# Fitting a nanobody to a helical face of a bAvd-like protein

The surface this nanobody covers is a largely helical patch of a bacterial bAvd-like domain-containing protein. Small and hydrophobic side chains make up much of it, interrupted by charged and polar ones. Every structure and binding effect described here is computed, and none has been measured.

Target sequence: MSTNTTNPQAAIHHKCRELILLLNVNLNHFPRHEKYGLCQEIRQAVYDVLAGIVECQKRYHNKTSLSKLDVRHEQLRTFVNLAFELGYFEFEHHKRARSAAESLRRYTAVSVLINELGAMIGGWIRSLRASPQAE

Starting nanobody: EVQLQASGGGLVQAGGSLRLSCAASRSVIARAINGWYRQAPGKQRELVASINPFGTTAYPDSVKGRFAISRDNAENTVYLQMNSLKPEDTAVYYCNTELTPTLQFWGQGTQVTVSS

Here is the predicted structure of the unmutated complex.
Amino acid sequence: MSTNTTNPQAAIHHKCRELILLLNVNLNHFPRHEKYGLCQEIRQAVYDVLAGIVECQKRYHNKTSLSKLDVRHEQLRTFVNLAFELGYFEFEHHKRARSAAESLRRYTAVSVLINELGAMIGGWIRSLRASPQAE
Amino acid sequence: EVQLQASGGGLVQAGGSLRLSCAASRSVIARAINGWYRQAPGKQRELVASINPFGTTAYPDSVKGRFAISRDNAENTVYLQMNSLKPEDTAVYYCNTELTPTLQFWGQGTQVTVSS
């Protein structure tokens, strides 16, 4: 059995999938009036990030695609932060009562993944700046 | 593997105070979501204090203003200061360190009993 080594492109894809799984769990508990509002915006944003990662991996010249991915990621962060500000992470789940402590925990778990994904995107962008053949 | 050792529980009269400690066997407290949970007989486990890697804290209304979570990253320890204790605070208290949603560690629990 080969030992897996860190592959930056595989790592970013795995991180994004981890984020999607966690976001969908939380989004299922947001208020119904946001189903076609902020919930839909967040789901679309994170799926757009995943699609953008795939596009960047498949394109030979991917500077423009990476710039678009960076924007999509920041849009996702903005929507998630708004959801926290609006109190949408404060919900009853598995009969655990609503509380600000649960809201902070849930938001933090998502926010950390968003930040880690952002660091990976930023690192990818910086690796292109080190290339002498700027596109 | 992270091991968490919870301590500081005991019997206290209503209105009293206790300070719980949770020592981690590895240096993880600073980058984790740390929390204190409690569970009374016949009740679901409840998160009563949370501190995130950024130092932000939060509490449910039932304990807000009475409980304070803190951490000492150099000592790899999390604390829960419990003031103005009430009989309904009687429970086993557990510390939790969450590195990821699927990678969490729990202390063994420490009993807090508040008599009227």
């Amino acid at each position: 059995m080969s030992t897996n080594t860190t592959n930056p492109q595989a790592a970013i894809h795995h991180k994004c999938r981890e984020l999607i799984l966690l976001l969908n769990v939380n989004l299922n508990h947001f208020p119904r009036h946001e189903k076609y509002g902020l919930c839909q915006e967040i789901r679309q944003a994170v799926y757009d990030v995943l699609a953008g990662i795939v596009e960047c991996q498949k394109r030979y010249h991917n500077k423009t695609s990476l710039s678009k991915l960076d924007v999509r990621h920041e849009q996702l962060r903005t929507f998630v932060n708004l959801a926290f500000e609006l109190g949408y992470f404060e919900f009853e789940h598995h009969k655990r009562a609503r509380s600000a402590a649960e809201s902070l925990r849930r938001y933090t778990a998502v926010s950390v993944l968003i930040n880690e994904l952002g660091a990976m995107i930023g690192g990818w962008i910086r690796s292109l700046r080190a290339s002498p053949q700027a596109e | 593997e992270v091991q968490l050792q919870a301590s500081g529980g005991g019997l206290v009269q209503a209105g009293g105070s206790l300070r719980l400690s949770c020592a981690a066997s590895r240096s993880v407290i600073a980058r984790a979501i740390n929390g204190w949970y409690r569970q009374a007989p016949g009740k679901q486990r409840e998160l009563v204090a949370s501190i995130n890697p950024f130092g932000t804290t939060a509490y449910p209304d039932s304990v807000k203003g009475r409980f304070a979570i803190s951490r000492d990253n150099a000592e790899n320890t999390v604390y829960l200061q419990m003031n103005s204790l009430k009989p309904e605070d009687t429970a086993v208290y557990y510390c939790n360190t969450e590195l990821t949603p699927t990678l969490q560690f729990w202390g063994q629990g420490t009993q807090v009993t508040v008599s009227s």

Residues are numbered sequentially along each chain, without an antibody numbering scheme. At the start, the nanobody's Ile33 in CDR1 rests on target Arg105, Thr108 and Ala109. In CDR2, Asn52 hydrogen-bonds to target Thr108, while Thr56 and Ala58 meet target Leu104. Glu98 in CDR3 forms a salt bridge with target Arg105. Each mutant is compared with the template, the best design at that point.

## The end of CDR2 and the CDR3 loop

The first mutant changes alanine 58 to glycine and tyrosine 59 to phenylalanine, and it underperforms badly in silico. The binder's Ala58 lies against target Ala100 and Leu104, which suit its methyl group, while Tyr59 only grazes target Ala100 and Ala101. Glycine removes that methyl and may loosen the backbone, but the mutant cannot be placed reliably, so the cause is uncertain.

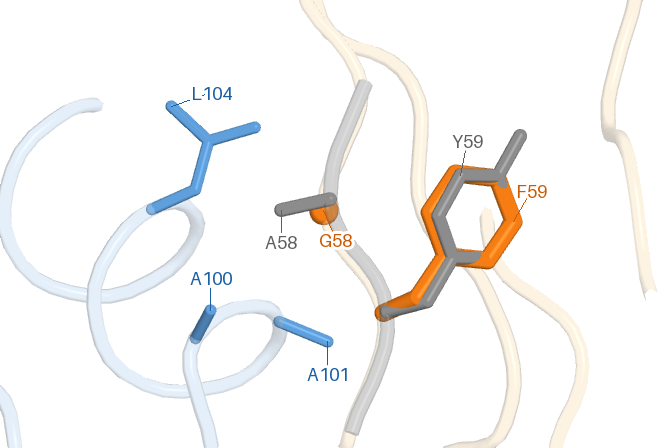
Alanine 58 to glycine and tyrosine 59 to phenylalanine, overlaid on the template's pose near target Ala100, Ala101 and Leu104, with old side chains gray, new ones orange and target residues blue. In every panel, a dashed line is a polar contact in that particular model; the text counts only contacts that most of the models share.

Changing alanine 58 to phenylalanine and proline 101 to tryptophan is computed to be strongly unfavorable. The binder's Pro101, in CDR3, lightly brushes target Leu22 and Ala109. No trustworthy complex emerges with the two new rings, and either could be hard to accommodate.

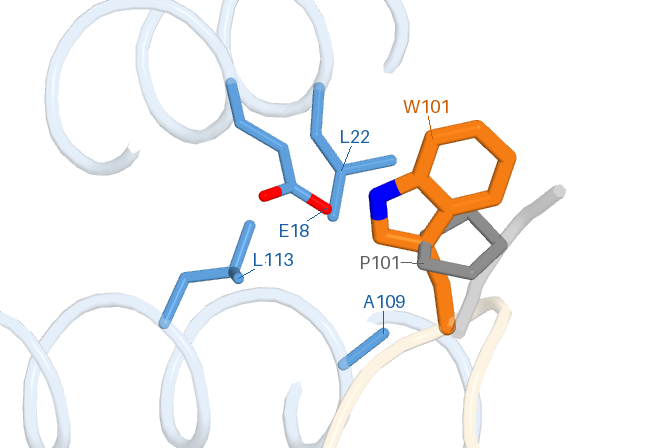
Proline 101 to tryptophan, with target Glu18, Leu22, Ala109 and Leu113.

With threonine 57 to aspartate and proline 101 to serine, the nanobody outperforms the template in silico. Binder position 57 stays at the margin of target Leu104, whereas Ser101 makes fuller contact with target Leu22 than proline does. Removing the proline ring may let CDR3 settle closer, although neither mutation is tested alone. This mutant becomes the template.

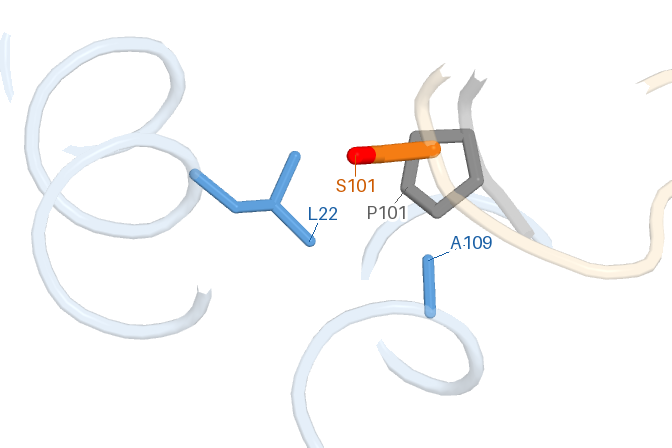
Proline 101 to serine, beside target Leu22 and Ala109.

Aspartate 57 to glycine, paired with alanine 58 to tryptophan, is computed to be highly unfavorable. The binder's Asp57 makes little contact, but the large indole replaces a methyl already touching target Ala100 and Leu104. Crowding or a more flexible CDR2 could be responsible, and there is no dependable model to tell them apart.

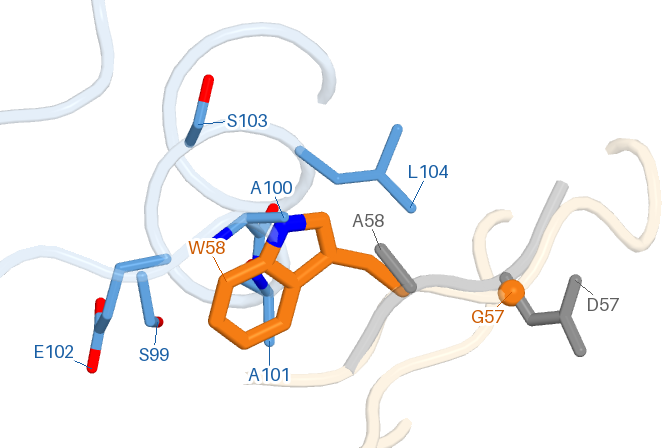
Aspartate 57 to glycine and alanine 58 to tryptophan, overlaid on the template's pose beside target Ser99 through Leu104.

Serine 50 to alanine with tyrosine 59 to phenylalanine performs about level with the template in silico. Each mutation removes a CDR2 hydroxyl from a residue in only glancing contact. The nanobody repositions, gaining contacts that include its Phe54 with target Ser111 and losing others, such as its Ser101 with target Leu22. These changes may offset each other, and the template is kept.

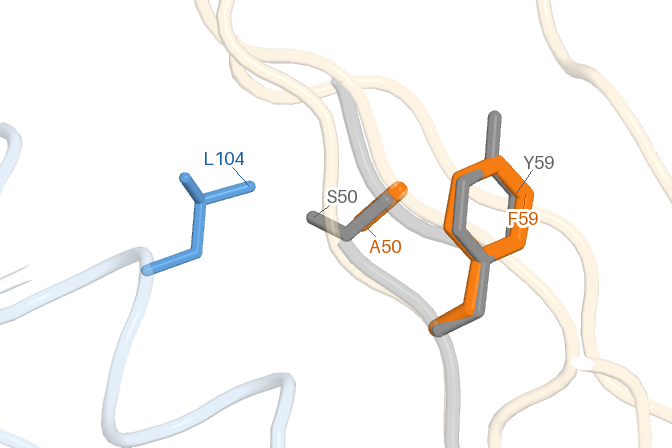
Serine 50 to alanine and tyrosine 59 to phenylalanine near target Leu104, with the old binder overlaid on the new pose.

## CDR1 and its neighbors on the target helix

The mutant carrying isoleucine 33 to phenylalanine and serine 101 to tyrosine is computed to be favorable. The binder's Phe33 gives up target Ala109 but reaches Leu104 while keeping Arg105 and Thr108, a mostly nonpolar shelf suited to a flat ring. Its Tyr101 extends beyond target Leu22 to Glu18 and Leu113. Hydrogen bonds also appear from framework Tyr37 to target Arg96 and from binder Ser50 to the backbone of target Ala101. Both mutations enter the template.

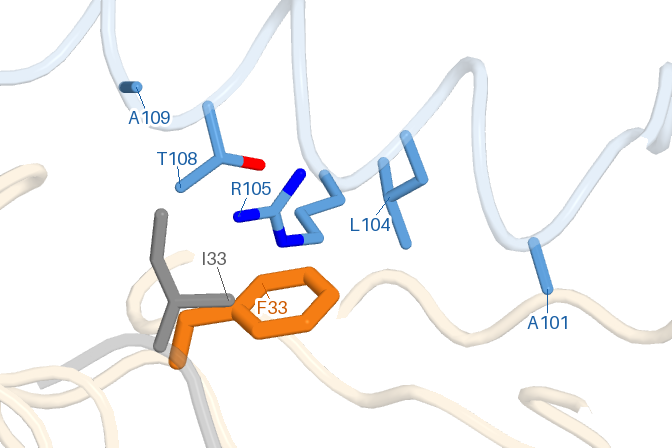
Isoleucine 33 to phenylalanine, among target Ala101, Leu104, Arg105, Thr108 and Ala109.

Taking phenylalanine 33 to tryptophan and tyrosine 101 to leucine makes the nanobody underperform by a wide margin in silico. One mutation enlarges the ring over target Leu104, Arg105 and Thr108, and the other shortens the side chain reaching target Glu18, Leu22 and Leu113. The resulting complex is too uncertain to interpret.

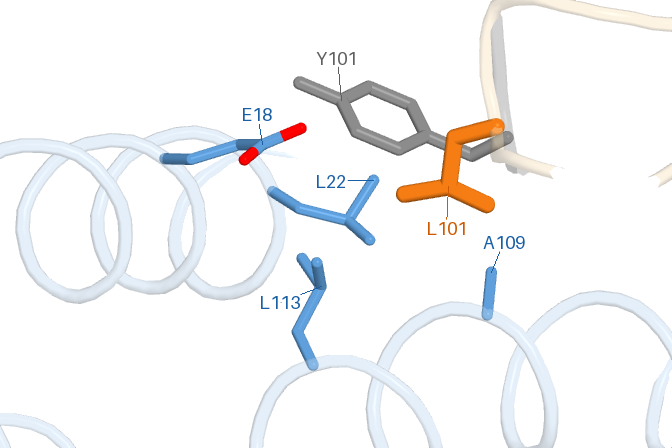
Tyrosine 101 to leucine, overlaid on the template's pose with target Glu18, Leu22, Ala109 and Leu113.

Phenylalanine 33 to glutamine together with tyrosine 59 to methionine is computed to be very unfavorable. No credible binding mode is found. A flexible, polar amide may be a poor substitute for the ring against target Leu104, though losing the binder's peripheral Tyr59 could also matter.

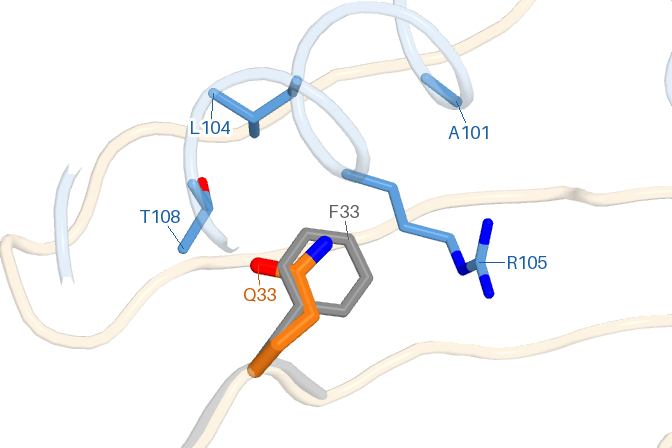
Phenylalanine 33 to glutamine, overlaid on the template's pose with target Ala101, Leu104, Arg105 and Thr108.

A mutant combining serine 50 to glutamate and asparagine 52 to glutamine underperforms severely in silico. In the template, these short CDR2 side chains hydrogen-bond to the target's Ala101 backbone and Thr108, respectively. Longer ones may overshoot their partners, and glutamate could bury a charge, but the prediction offers no reliable geometry to check.

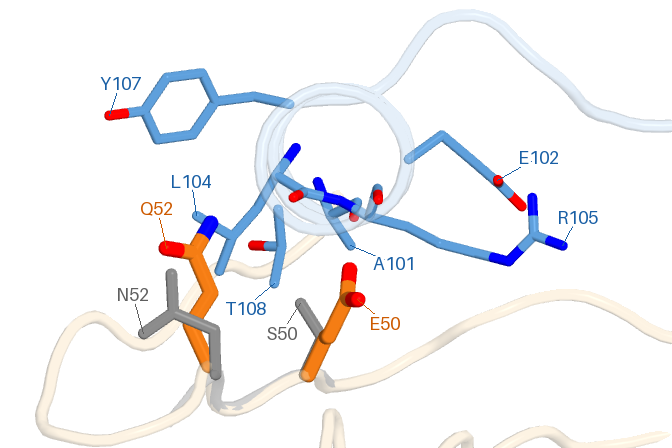
Serine 50 to glutamate and asparagine 52 to glutamine, overlaid on the template's pose near target Ala101, Leu104, Arg105 and Thr108.

When phenylalanine 33 goes to alanine and serine 50 to glycine, the computed effect is sharply unfavorable. The pair strips away both the ring lying on the target helix and the hydroxyl bonded to target Ala101. The nanobody finds no convincing placement, and this mutant alone cannot show which loss matters.

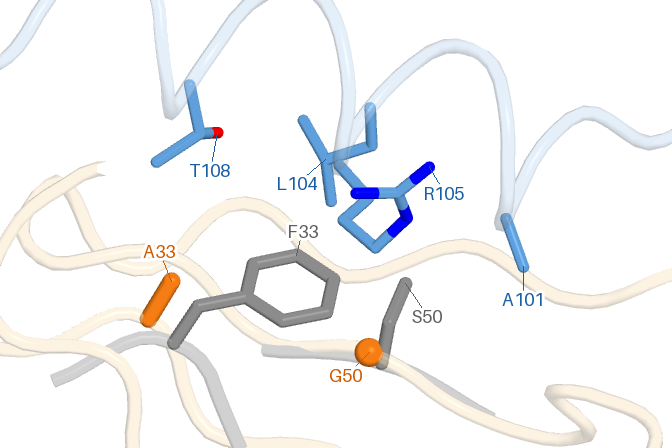
Phenylalanine 33 to alanine and serine 50 to glycine, with target Ala101, Leu104, Arg105 and Thr108.

Phenylalanine 33 to valine plus alanine 58 to valine underperforms heavily in silico. The binder's Val33 retains only target Thr108, while Val58 touches the same target residues as alanine, Ala100 and Leu104. The nanobody moves, bringing its Phe54 against target Val112 and Asn115 but breaking the hydrogen bonds from its Tyr37 and Ser50. The new peripheral contacts apparently fail to compensate.

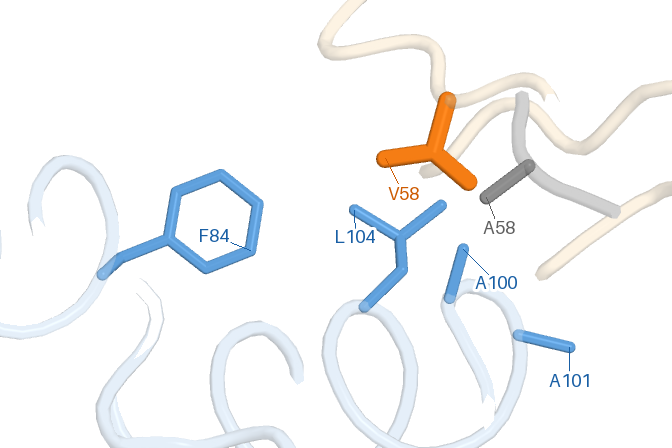
Alanine 58 to valine, with target Phe84, Ala100, Ala101 and Leu104.

On its own, the reversal of phenylalanine 33 to isoleucine is computed to be unfavorable. The binder's Ile33 regains target Ala109 at the expense of Leu104, and the hydrogen bonds from binder Tyr37 and Ser50 disappear. This isolates a benefit of phenylalanine, which seems to help seat the surrounding interface as well as making its own contacts.

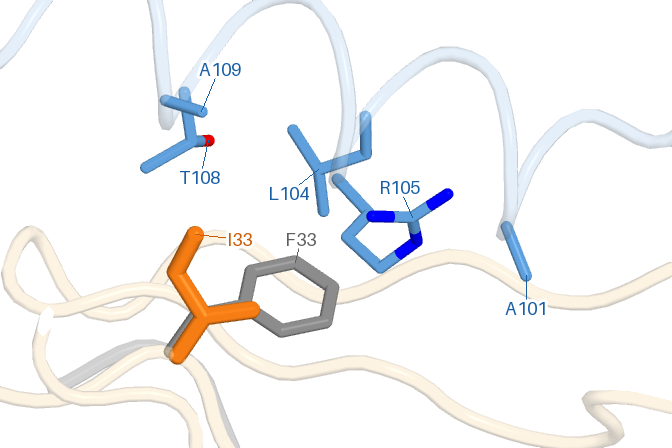
Phenylalanine 33 to isoleucine, with target Ala101, Leu104, Arg105, Thr108 and Ala109.

With phenylalanine 33 to leucine and tyrosine 59 to phenylalanine, the mutant greatly underperforms in silico. The binder's Leu33 holds target Leu104 and Arg105 but misses Thr108, and Phe59 remains marginal. The same hydrogen bonds are lost, despite new contacts such as binder Thr56 with target Phe84. Since Phe59 is tolerated alongside Ala50, leucine is the likelier cause.

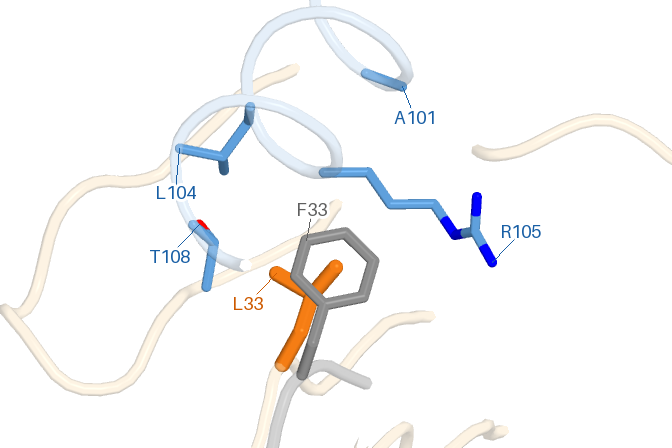
Phenylalanine 33 to leucine, with target Ala101, Leu104, Arg105 and Thr108.

## Around target Ala101 and Leu104

Serine 50 to glycine, made alone, outperforms the template in silico. The hydrogen bond to the backbone of target Ala101 goes, and Gly50 merely skims target Leu104. Binder Asn52 also loses target Leu104, and binder Tyr101 loses target Glu18, so the contacts do not explain the gain. Gly50 is carried forward, and its result points to Ala33 as the problem in their earlier pairing.

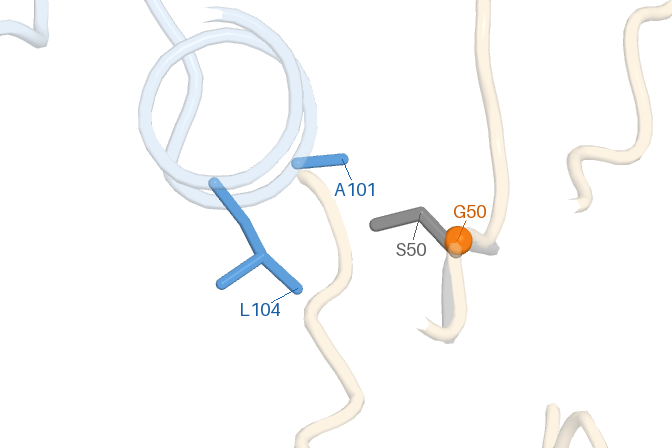
Serine 50 to glycine, beside target Ala101 and Leu104.

As a single mutation, phenylalanine 33 to tryptophan is computed to be unfavorable. The indole covers the same target residues, Leu104, Arg105 and Thr108. However, binder Tyr37 loses its hold on target Arg96, and binder Glu98 fits less closely against target Arg105. The larger ring may displace its neighbors.

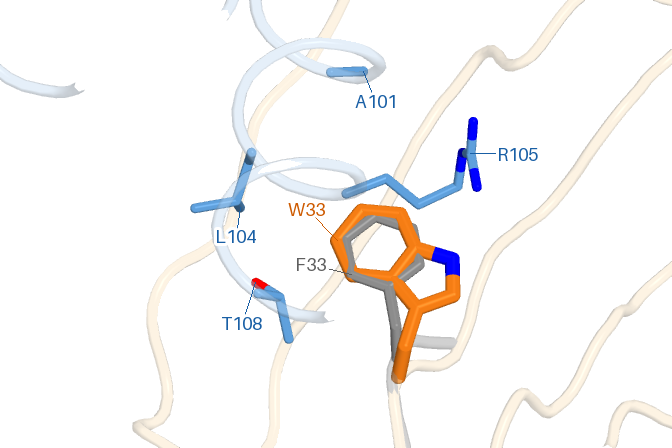
Phenylalanine 33 to tryptophan, with target Ala101, Leu104, Arg105 and Thr108.

Phenylalanine 33 to isoleucine combined with alanine 58 to lysine underperforms in silico. The binder's Lys58 keeps target Ala100 and Leu104, reaches Phe84 and forms a salt bridge with Glu90, so a long, flexible side chain can fit here. In the altered pose, Ile33 touches the same target residues as phenylalanine, but binder Tyr37 parts from target Arg96. Isoleucine is already known to be unfavorable in an earlier template, so lysine's own effect remains open.

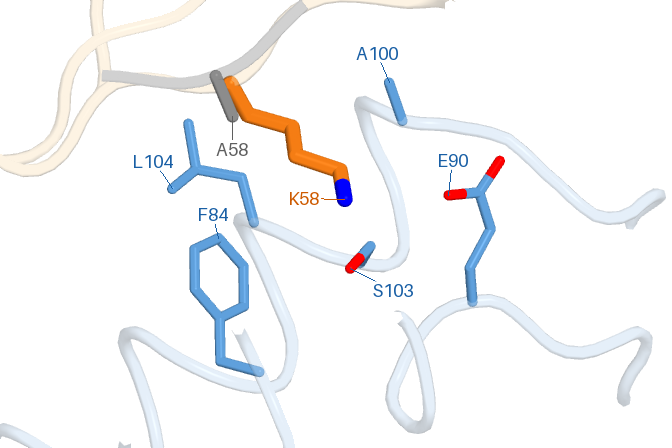
Phenylalanine 33 to isoleucine's partner mutation, alanine 58 to lysine, among target Phe84, Glu90, Ala100 and Leu104, with the old binder overlaid on the new pose.

## The whole interface

The best design overall carries isoleucine 33 to phenylalanine, serine 50 to glycine, threonine 57 to aspartate and proline 101 to tyrosine. It far outperforms the starting nanobody in silico, and its interface is predicted with confidence.

Final nanobody: EVQLQASGGGLVQAGGSLRLSCAASRSVIARAFNGWYRQAPGKQRELVAGINPFGTDAYPDSVKGRFAISRDNAENTVYLQMNSLKPEDTAVYYCNTELTYTLQFWGQGTQVTVSS

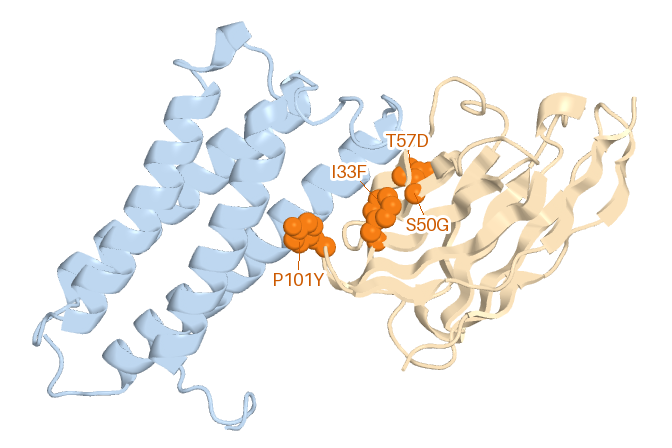
The final complex, with the target pale blue, the binder pale orange and side chains that differ from the start as orange spheres.

The predictions favor a binder centered on target Leu104, Arg105 and Thr108. Phenylalanine at binder position 33 spans this patch and is preferred to both isoleucine and tryptophan. Around it, binder Asn52 hydrogen-bonds to target Thr108, Glu98 pairs with target Arg105, and Thr56 and Ala58 flank target Leu104. The framework contributes too, with Tyr37 bonding to target Arg96, Gln44 meeting target Lys95, and Leu47 covering target Ala101, Glu102 and Arg105.

At binder position 50, the predictions prefer glycine to serine, even at the cost of a hydrogen bond. Tyrosine at binder position 101 suits the edge by target Leu22, although neither its benefit nor that of Asp57 is isolated.

They weigh against small, aliphatic or polar replacements for the binder's Phe33. With less certainty, because the mutations come in pairs, they also disfavor glycine or aromatic rings at binder position 58 and longer side chains at 50 and 52. New contacts at the rim tend not to pay off when the central fit, and the link from binder Tyr37 to target Arg96, are disturbed.